Target, a pentapeptide repeat-containing protein from Achromobacter (possibly one domain of it): MIVLIYQTGETLKLDLDTMVGANFEGENLHRIIFDGKVLHDCNFSNSLLRNATFIGADLSRAKFRFAKLINAYFRCATLKDCDLQGAVLVGADLTSADLTGANLSNVDVRFCSFKGAIIKRANMDVVNAKSADWDGAIYDAGTIWPVDFDPGAFGLVSE

Starting design, a 65-residue minibinder: MSKTFQTSDDIAEALEKKIGPEADKKLIAAIEAAHEKLKNGEVSDENLEKAIFQEAYDKYKKYLQ

This is the structural model for those sequences.
């Protein structure tokens, strides 16, 4: 039995021994606290994650297709090889997150923070790139950008 | 007791019950308006969530009654 807590104080009880690979598709998880949790390979497709927190969580290879992540907190989270296509990510905090190999193509990133994030080999062909904070984010030759976005002009660091 | 709204997420949840998935667009509009005030110096970083709440409440209170 795993017990999770919403920021409201309400609980979510899961009849699971581990959350690794768990299926949260379509679940209402608004304001849930996943801080520090091991969630790699989870399916959050179509889930409702407004204001959810994943601070320091391991979300490697998690699926977030069409997830509603408005104002979600991913500070210091590991999001390696995640699929965020179709997600609603406006206002999310990805400060210091590891997004190596993640796919954010066509995601609207207005008001997101990617400060200090690792986005090597990530598909960052995003919408509204100029309206996000990229200061100190780390990219490489494998990172895919929108056609008219110059990462050197926005405080990013090439490796 | 009466319904209490304290955060922009409370408003978004109530909107979603009333108008369905279009609630996301309305919350995004409130976020954008609050960020415009931040850019103009009318709101500080530490008060940004409060500003988002106020924008959402003022714009969408007709759906919350």
């Amino acid at each position: 039995m795993i017990v999770l807590i919403y920021q409201t104080g309400e609980t979510l009880k899961l009849d699971l021994d581990t959350m690794v690979g768990a299926n949260f598709e379509g679940e209402n998880l608004h304001r849930i606290i996943f801080d520090g949790k091991v969630l790699h390979d989870c399916n959050f497709s179509n889930s409702l994650l407004r204001n959810a927190t994943f601070i320091g969580a391991d979300l490697s290879r998690a699926k977030f297709r069409f997830a509603k992540l408005i104002n979600a907190y991913f500070r210091c989270a590991t999001l390696k090889d995640c699929d965020l296509q179709g997600a609603v990510l406006v206002g999310a905090d990805l400060t210091s997150a590891d997004l190596t190999g993640a796919n954010l193509s066509n995601v609207d990133v207005r008001f997101c923070s990617f400060k200090g994030a690792i986005i090597k080999r990530a598909n960052m062909d995003v919408v509204n790139a100029k309206s996000a904070d990229w200061d100190g984010a780390i990219y490489d030759a494998g990172t895919i950008w929108p056609v008219d976005f110059d990462p050197g002009a926005f405080g990013l660091v090439s490796e | 007791m009466s319904k209490t709204f304290q955060t922009s997420d409370d408003i978004a949840e109530a909107l979603e019950k009333k108008i369905g998935p279009e609630a996301d667009k309305k919350l995004i509009a409130a976020i954008e308006a609050a960020h415009e005030k931040l850019k103009n110096g009318e709101v500080s970083d530490e008060n940004l969530e409060k500003a988002i709440f106020q924008e959402a409440y003022d714009k969408y209170k007709k759906y919350l009654q």

The site lies in target loops and combines polar and basic residues (H30, R31, R50, N51, K68, N71, R110) with nonpolar ones (L48, I70, V88, V90, G91, F111). The binder's first helix faces R31 and R50, and its second runs past K68, I70, V90 and F111. All structures and binding effects here are computed, not measured. Mutations are always in the binder, and each round is compared with the working design, the best so far.

Round 1 tries L27Y, replacing a second-helix leucine that rests against the target's R50 and I70. The predicted effect is positive, and Y27 enters the working design. Tyrosine keeps that packing and hydrogen-bonds to target N51, as binder D9 now does too. A ring with a polar tip probably suits this border between greasy and polar surface.

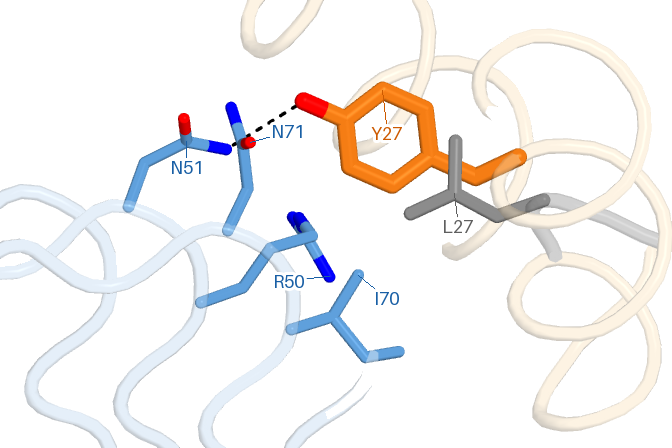
L27Y beside target R50, N51, I70 and N71, with the old side chain gray, the new one orange and target residues blue. In every panel, a dashed line is a polar contact in that particular model; the discussion ignores those that don't recur across predictions.

Round 2 is Y27F/I28L. Y27 holds the contacts just described, and its neighbor I28 lies on target I70 and V90. The predicted effect is strongly negative, with no reliable bound structure. Losing the hydroxyl, reshaping residue 28 or both could be responsible.

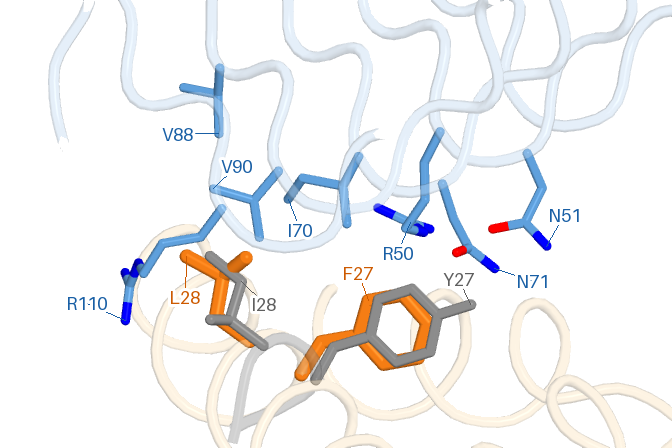
Y27F/I28L with target R50, N51, I70 and V90.

In round 3, E16Q/I28F changes a first-helix glutamate paired with target R50 and the isoleucine on I70 and V90. The pair has a large negative predicted effect, and the binder cannot be placed confidently. A charge is gone and a bulky ring may crowd the patch, but their shares are unknown.

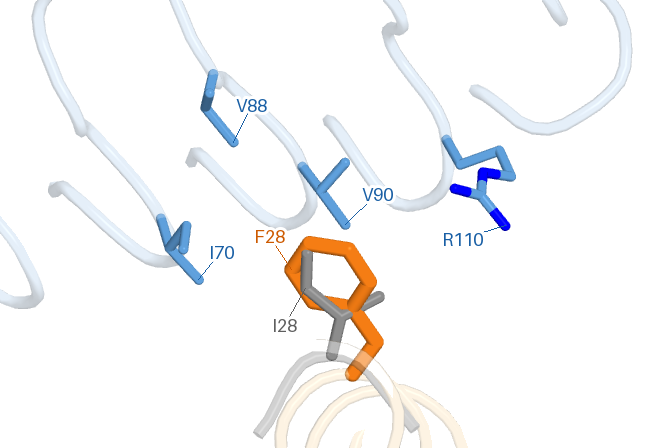
I28F near target I70, V88 and V90.

Round 4 makes D9T. This first-helix aspartate forms salt bridges with target R31 and R50 and a hydrogen bond with N51. The prediction is sharply negative, and no dependable complex emerges. Neutral threonine presumably cannot replace a carboxylate shared by both arginines.

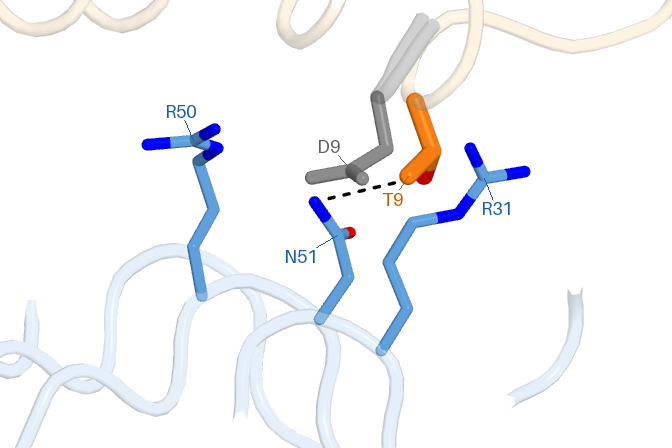
D9T with target R31, R50 and N51.

D9E/D10R, in round 5, alters that aspartate and the next, which also pairs with target R31. Here the predicted effect is heavily negative and the binding mode uncertain. Arginine may repel R31, and the longer glutamate may misplace its charge.

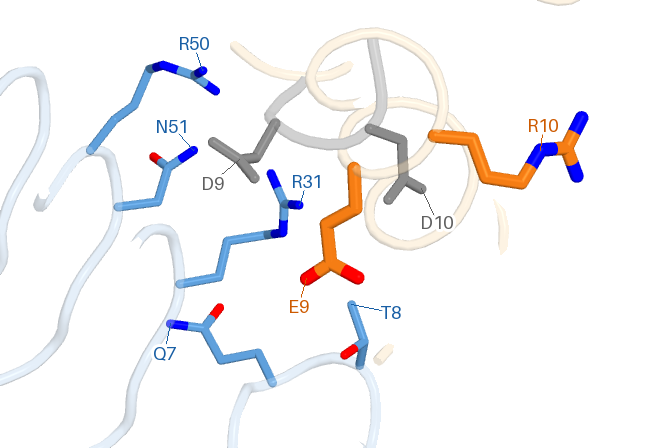
D9E/D10R with target R31, R50 and N51.

Round 6 combines E16Q/I28Q, at the residues touching target R50 and the I70 and V90 patch, respectively. A strongly negative predicted effect follows, without a trustworthy pose. Besides the lost charge, a polar amide is probably a poor match for nonpolar surface.

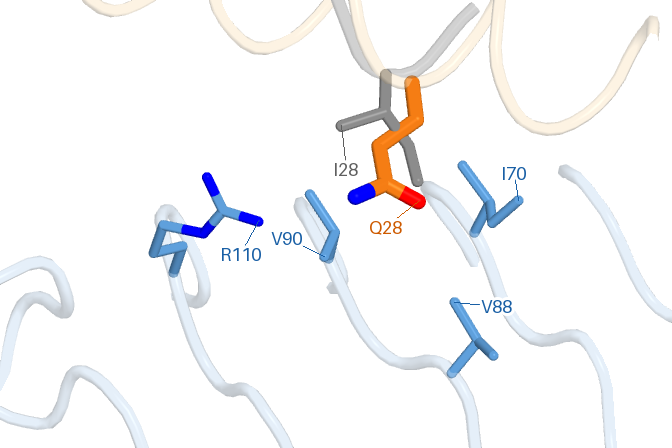
I28Q near target I70, V88 and V90.

Round 7 tests I31M, where the second-helix isoleucine only grazes target I70, N71 and F111. The predicted effect is positive, so the working design takes M31. Methionine settles against I70, V90 and F111, probably because its longer, flexible chain fills space that isoleucine leaves open. The binder's hydrogen bonds to N51 also shift, Y27's to target N71 and D9's to H30.

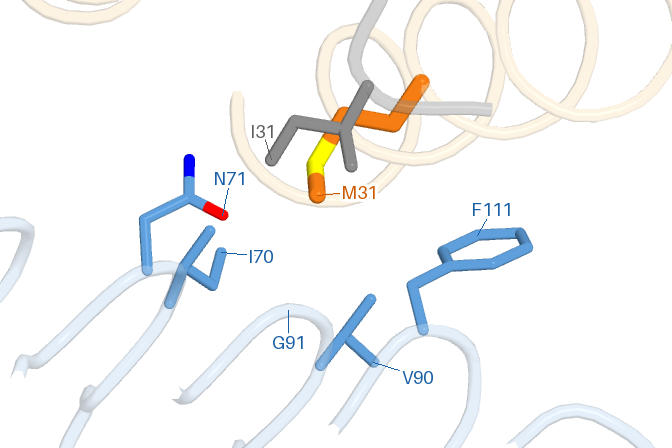
I31M among target I70, N71, V90 and F111.

Round 8 applies P21M/M31I, changing a second-helix proline that just brushes target K68 and the methionine on I70, V90 and F111. Together they have a strongly negative predicted effect. M21 finds no lasting contact, I31 again hardly reaches the target, and binder D9 and E13 lose touch with H30. Undoing round 7 likely explains some of this, though P21M may contribute.

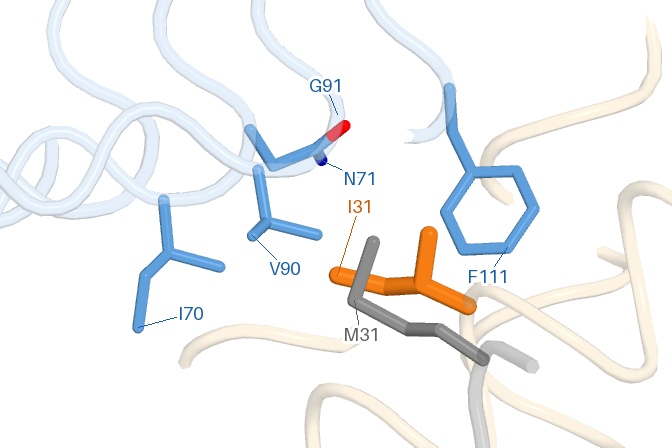
M31I among target I70, N71, V90 and F111.

Round 9 is A12V, at a first-helix alanine lying against target R50. The predicted effect is negative. Valine still touches R50, while binder D24 gains a salt bridge to that arginine and stops packing against K68. The extra bulk may nudge R50 and disturb its surroundings.

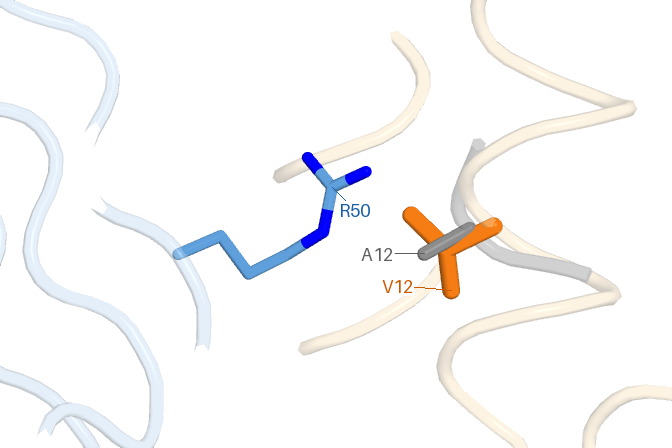
A12V against target R50.

Round 10 pairs A12I/E32P. A12 sits on target R50, while E32, in the second helix, forms a salt bridge with R110 and leans on F111. The predicted effect is very negative, leaving no credible complex. Isoleucine may crowd R50, and proline both removes the polar contact and tends to break helices.

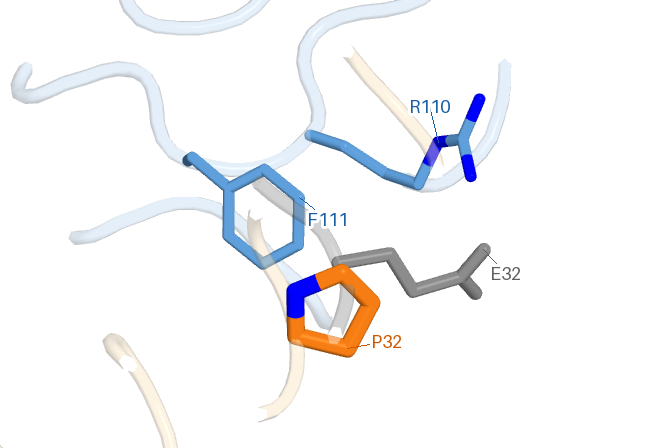
E32P beside target R110 and F111.

In round 11, T4K/E32Q changes a loop threonine with no stable target contact and the glutamate on R110 and F111. The predicted effect comes out positive, and both mutations are kept. K4 makes no stable contact either, while Q32 stays on F111 and hydrogen-bonds to R110. A neutral partner seems sufficient for R110, but the contacts do not explain the gain, and neither mutation can be credited alone.

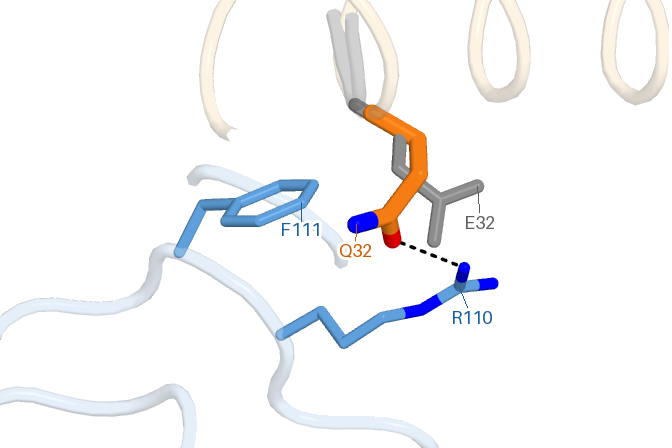
E32Q beside target R110 and F111.

Round 12 makes D10A, removing an aspartate paired with target R31. Its predicted effect is strongly negative, and the pose becomes unreliable. That salt bridge appears essential even with D9 still present.

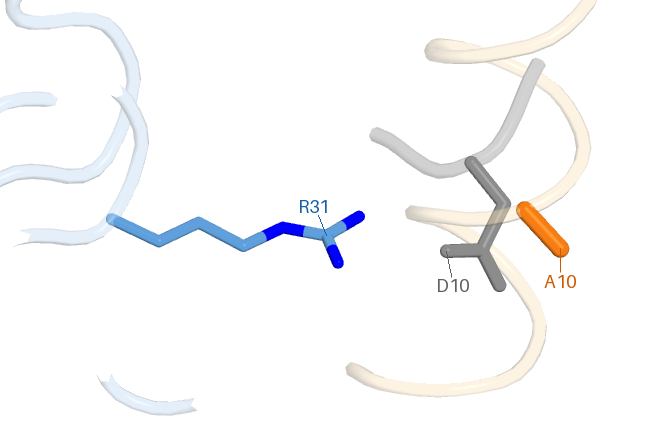
D10A near target R31, with the variant laid onto the earlier design's pose.

Round 13 tries Q32M on the glutamine that bonds to target R110 and touches F111. The result is a large negative predicted effect. Methionine keeps the F111 contact but loses the hydrogen bond, and binder M31 slips off I70. Packing alone seems insufficient here.

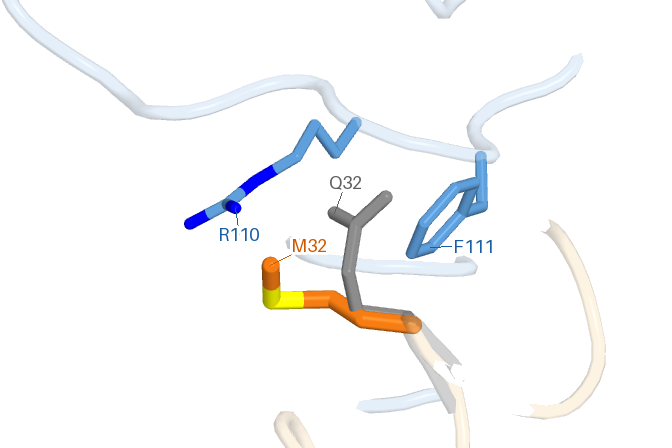
Q32M beside target R110 and F111.

M31H, in round 14, replaces the methionine spanning target I70, V90 and F111. The predicted effect is severely negative, with no convincing placement of the binder. A rigid, polar ring probably cannot follow this greasy surface as methionine does.

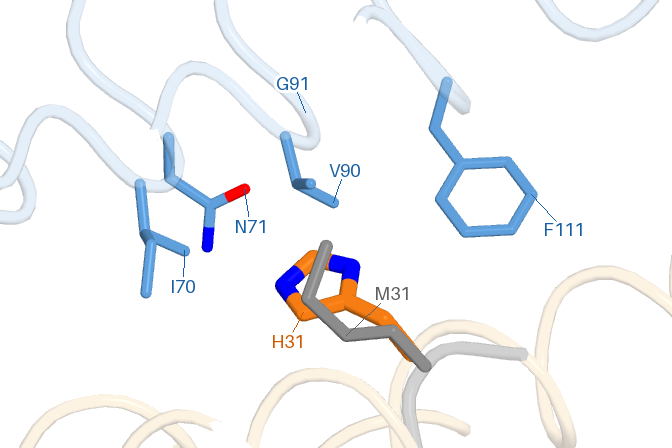
M31H among target I70, N71, V90 and F111.

Round 15 introduces D10E/A12R, at the residues meeting target R31 and R50, respectively. The combination is strongly negative in its predicted effect. E10 scarcely reaches R31, and R12 puts a positive charge against R50. Binder D9 loses its salt bridge to R50, and D24 switches from K68 to R50. Both repulsion and a misplaced acid are plausible causes.

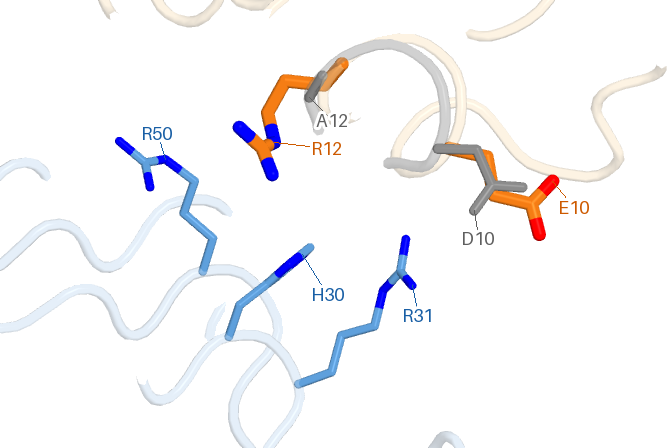
D10E/A12R with target H30, R31 and R50.

Round 16 tests I28L alone, at the isoleucine on target I70 and V90. The predicted effect is strongly negative. Leucine holds only V90, while binder D24 and M31 lose their packing on I70, and Y27 its packing on R50. The two side chains are isomers, so shape likely matters. This mutation might account for round 2, leaving Y27F's own effect unknown.

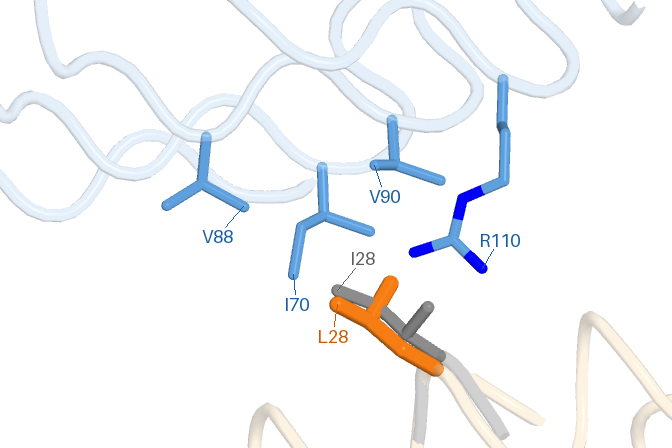
I28L near target I70, V88 and V90.

Round 17 isolates E16Q, neutralizing the glutamate paired with target R50. Its predicted effect is negative. Q16 loses the salt bridge and merely skims K68, suggesting that the charge is useful. The drop is milder than in rounds 3 and 6, which hints that their position 28 mutations added harm, although the working design has since changed.

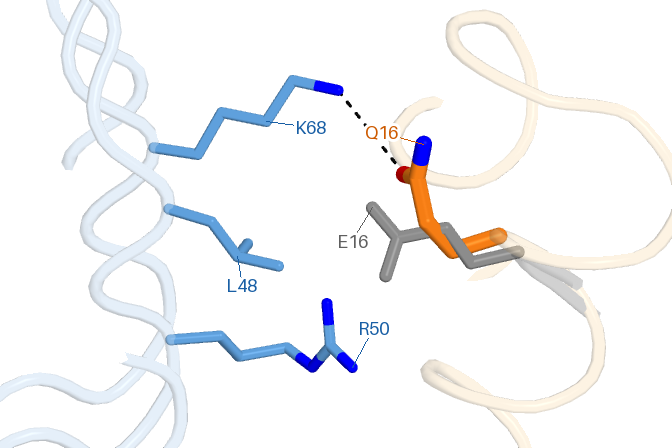
E16Q with target L48, R50 and K68.

The best design overall comes from round 11 and carries T4K/L27Y/I31M/E32Q. Its interface is confidently modelled, and its predicted binding is far better than that of the start.

Final design: MSKKFQTSDDIAEALEKKIGPEADKKYIAAMQAAHEKLKNGEVSDENLEKAIFQEAYDKYKKYLQ

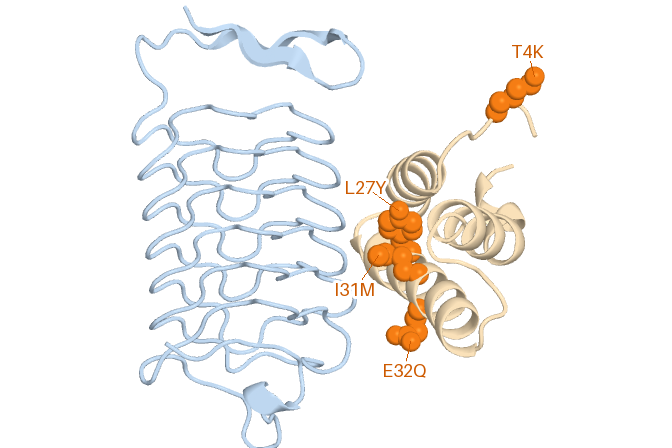
The final complex, with the target pale blue, the binder pale orange and side chains that differ from the start as orange spheres.

Against this target, the predictions favor acids on the first helix: aspartates at binder positions 9 and 10 and glutamate at 16, facing target R31 and R50. Position 12 does best as a small alanine against R50. On the second helix, D24 pairs with target K68 and H35 rests on F111, though neither was varied.

The nonpolar patch of target I70, V90 and F111 favors carefully matched shapes: isoleucine at binder position 28 and long, flexible methionine at 31. At its edges, the predictions prefer side chains that both pack and hydrogen-bond, with tyrosine at 27 reaching a target asparagine and a polar residue such as glutamine at 32 meeting R110. They disfavor neutralizing the first-helix acids, placing positive charge near R31 or R50, enlarging residue 12, reshaping residue 28, putting polar groups on the nonpolar patch and leaving R110 without a partner.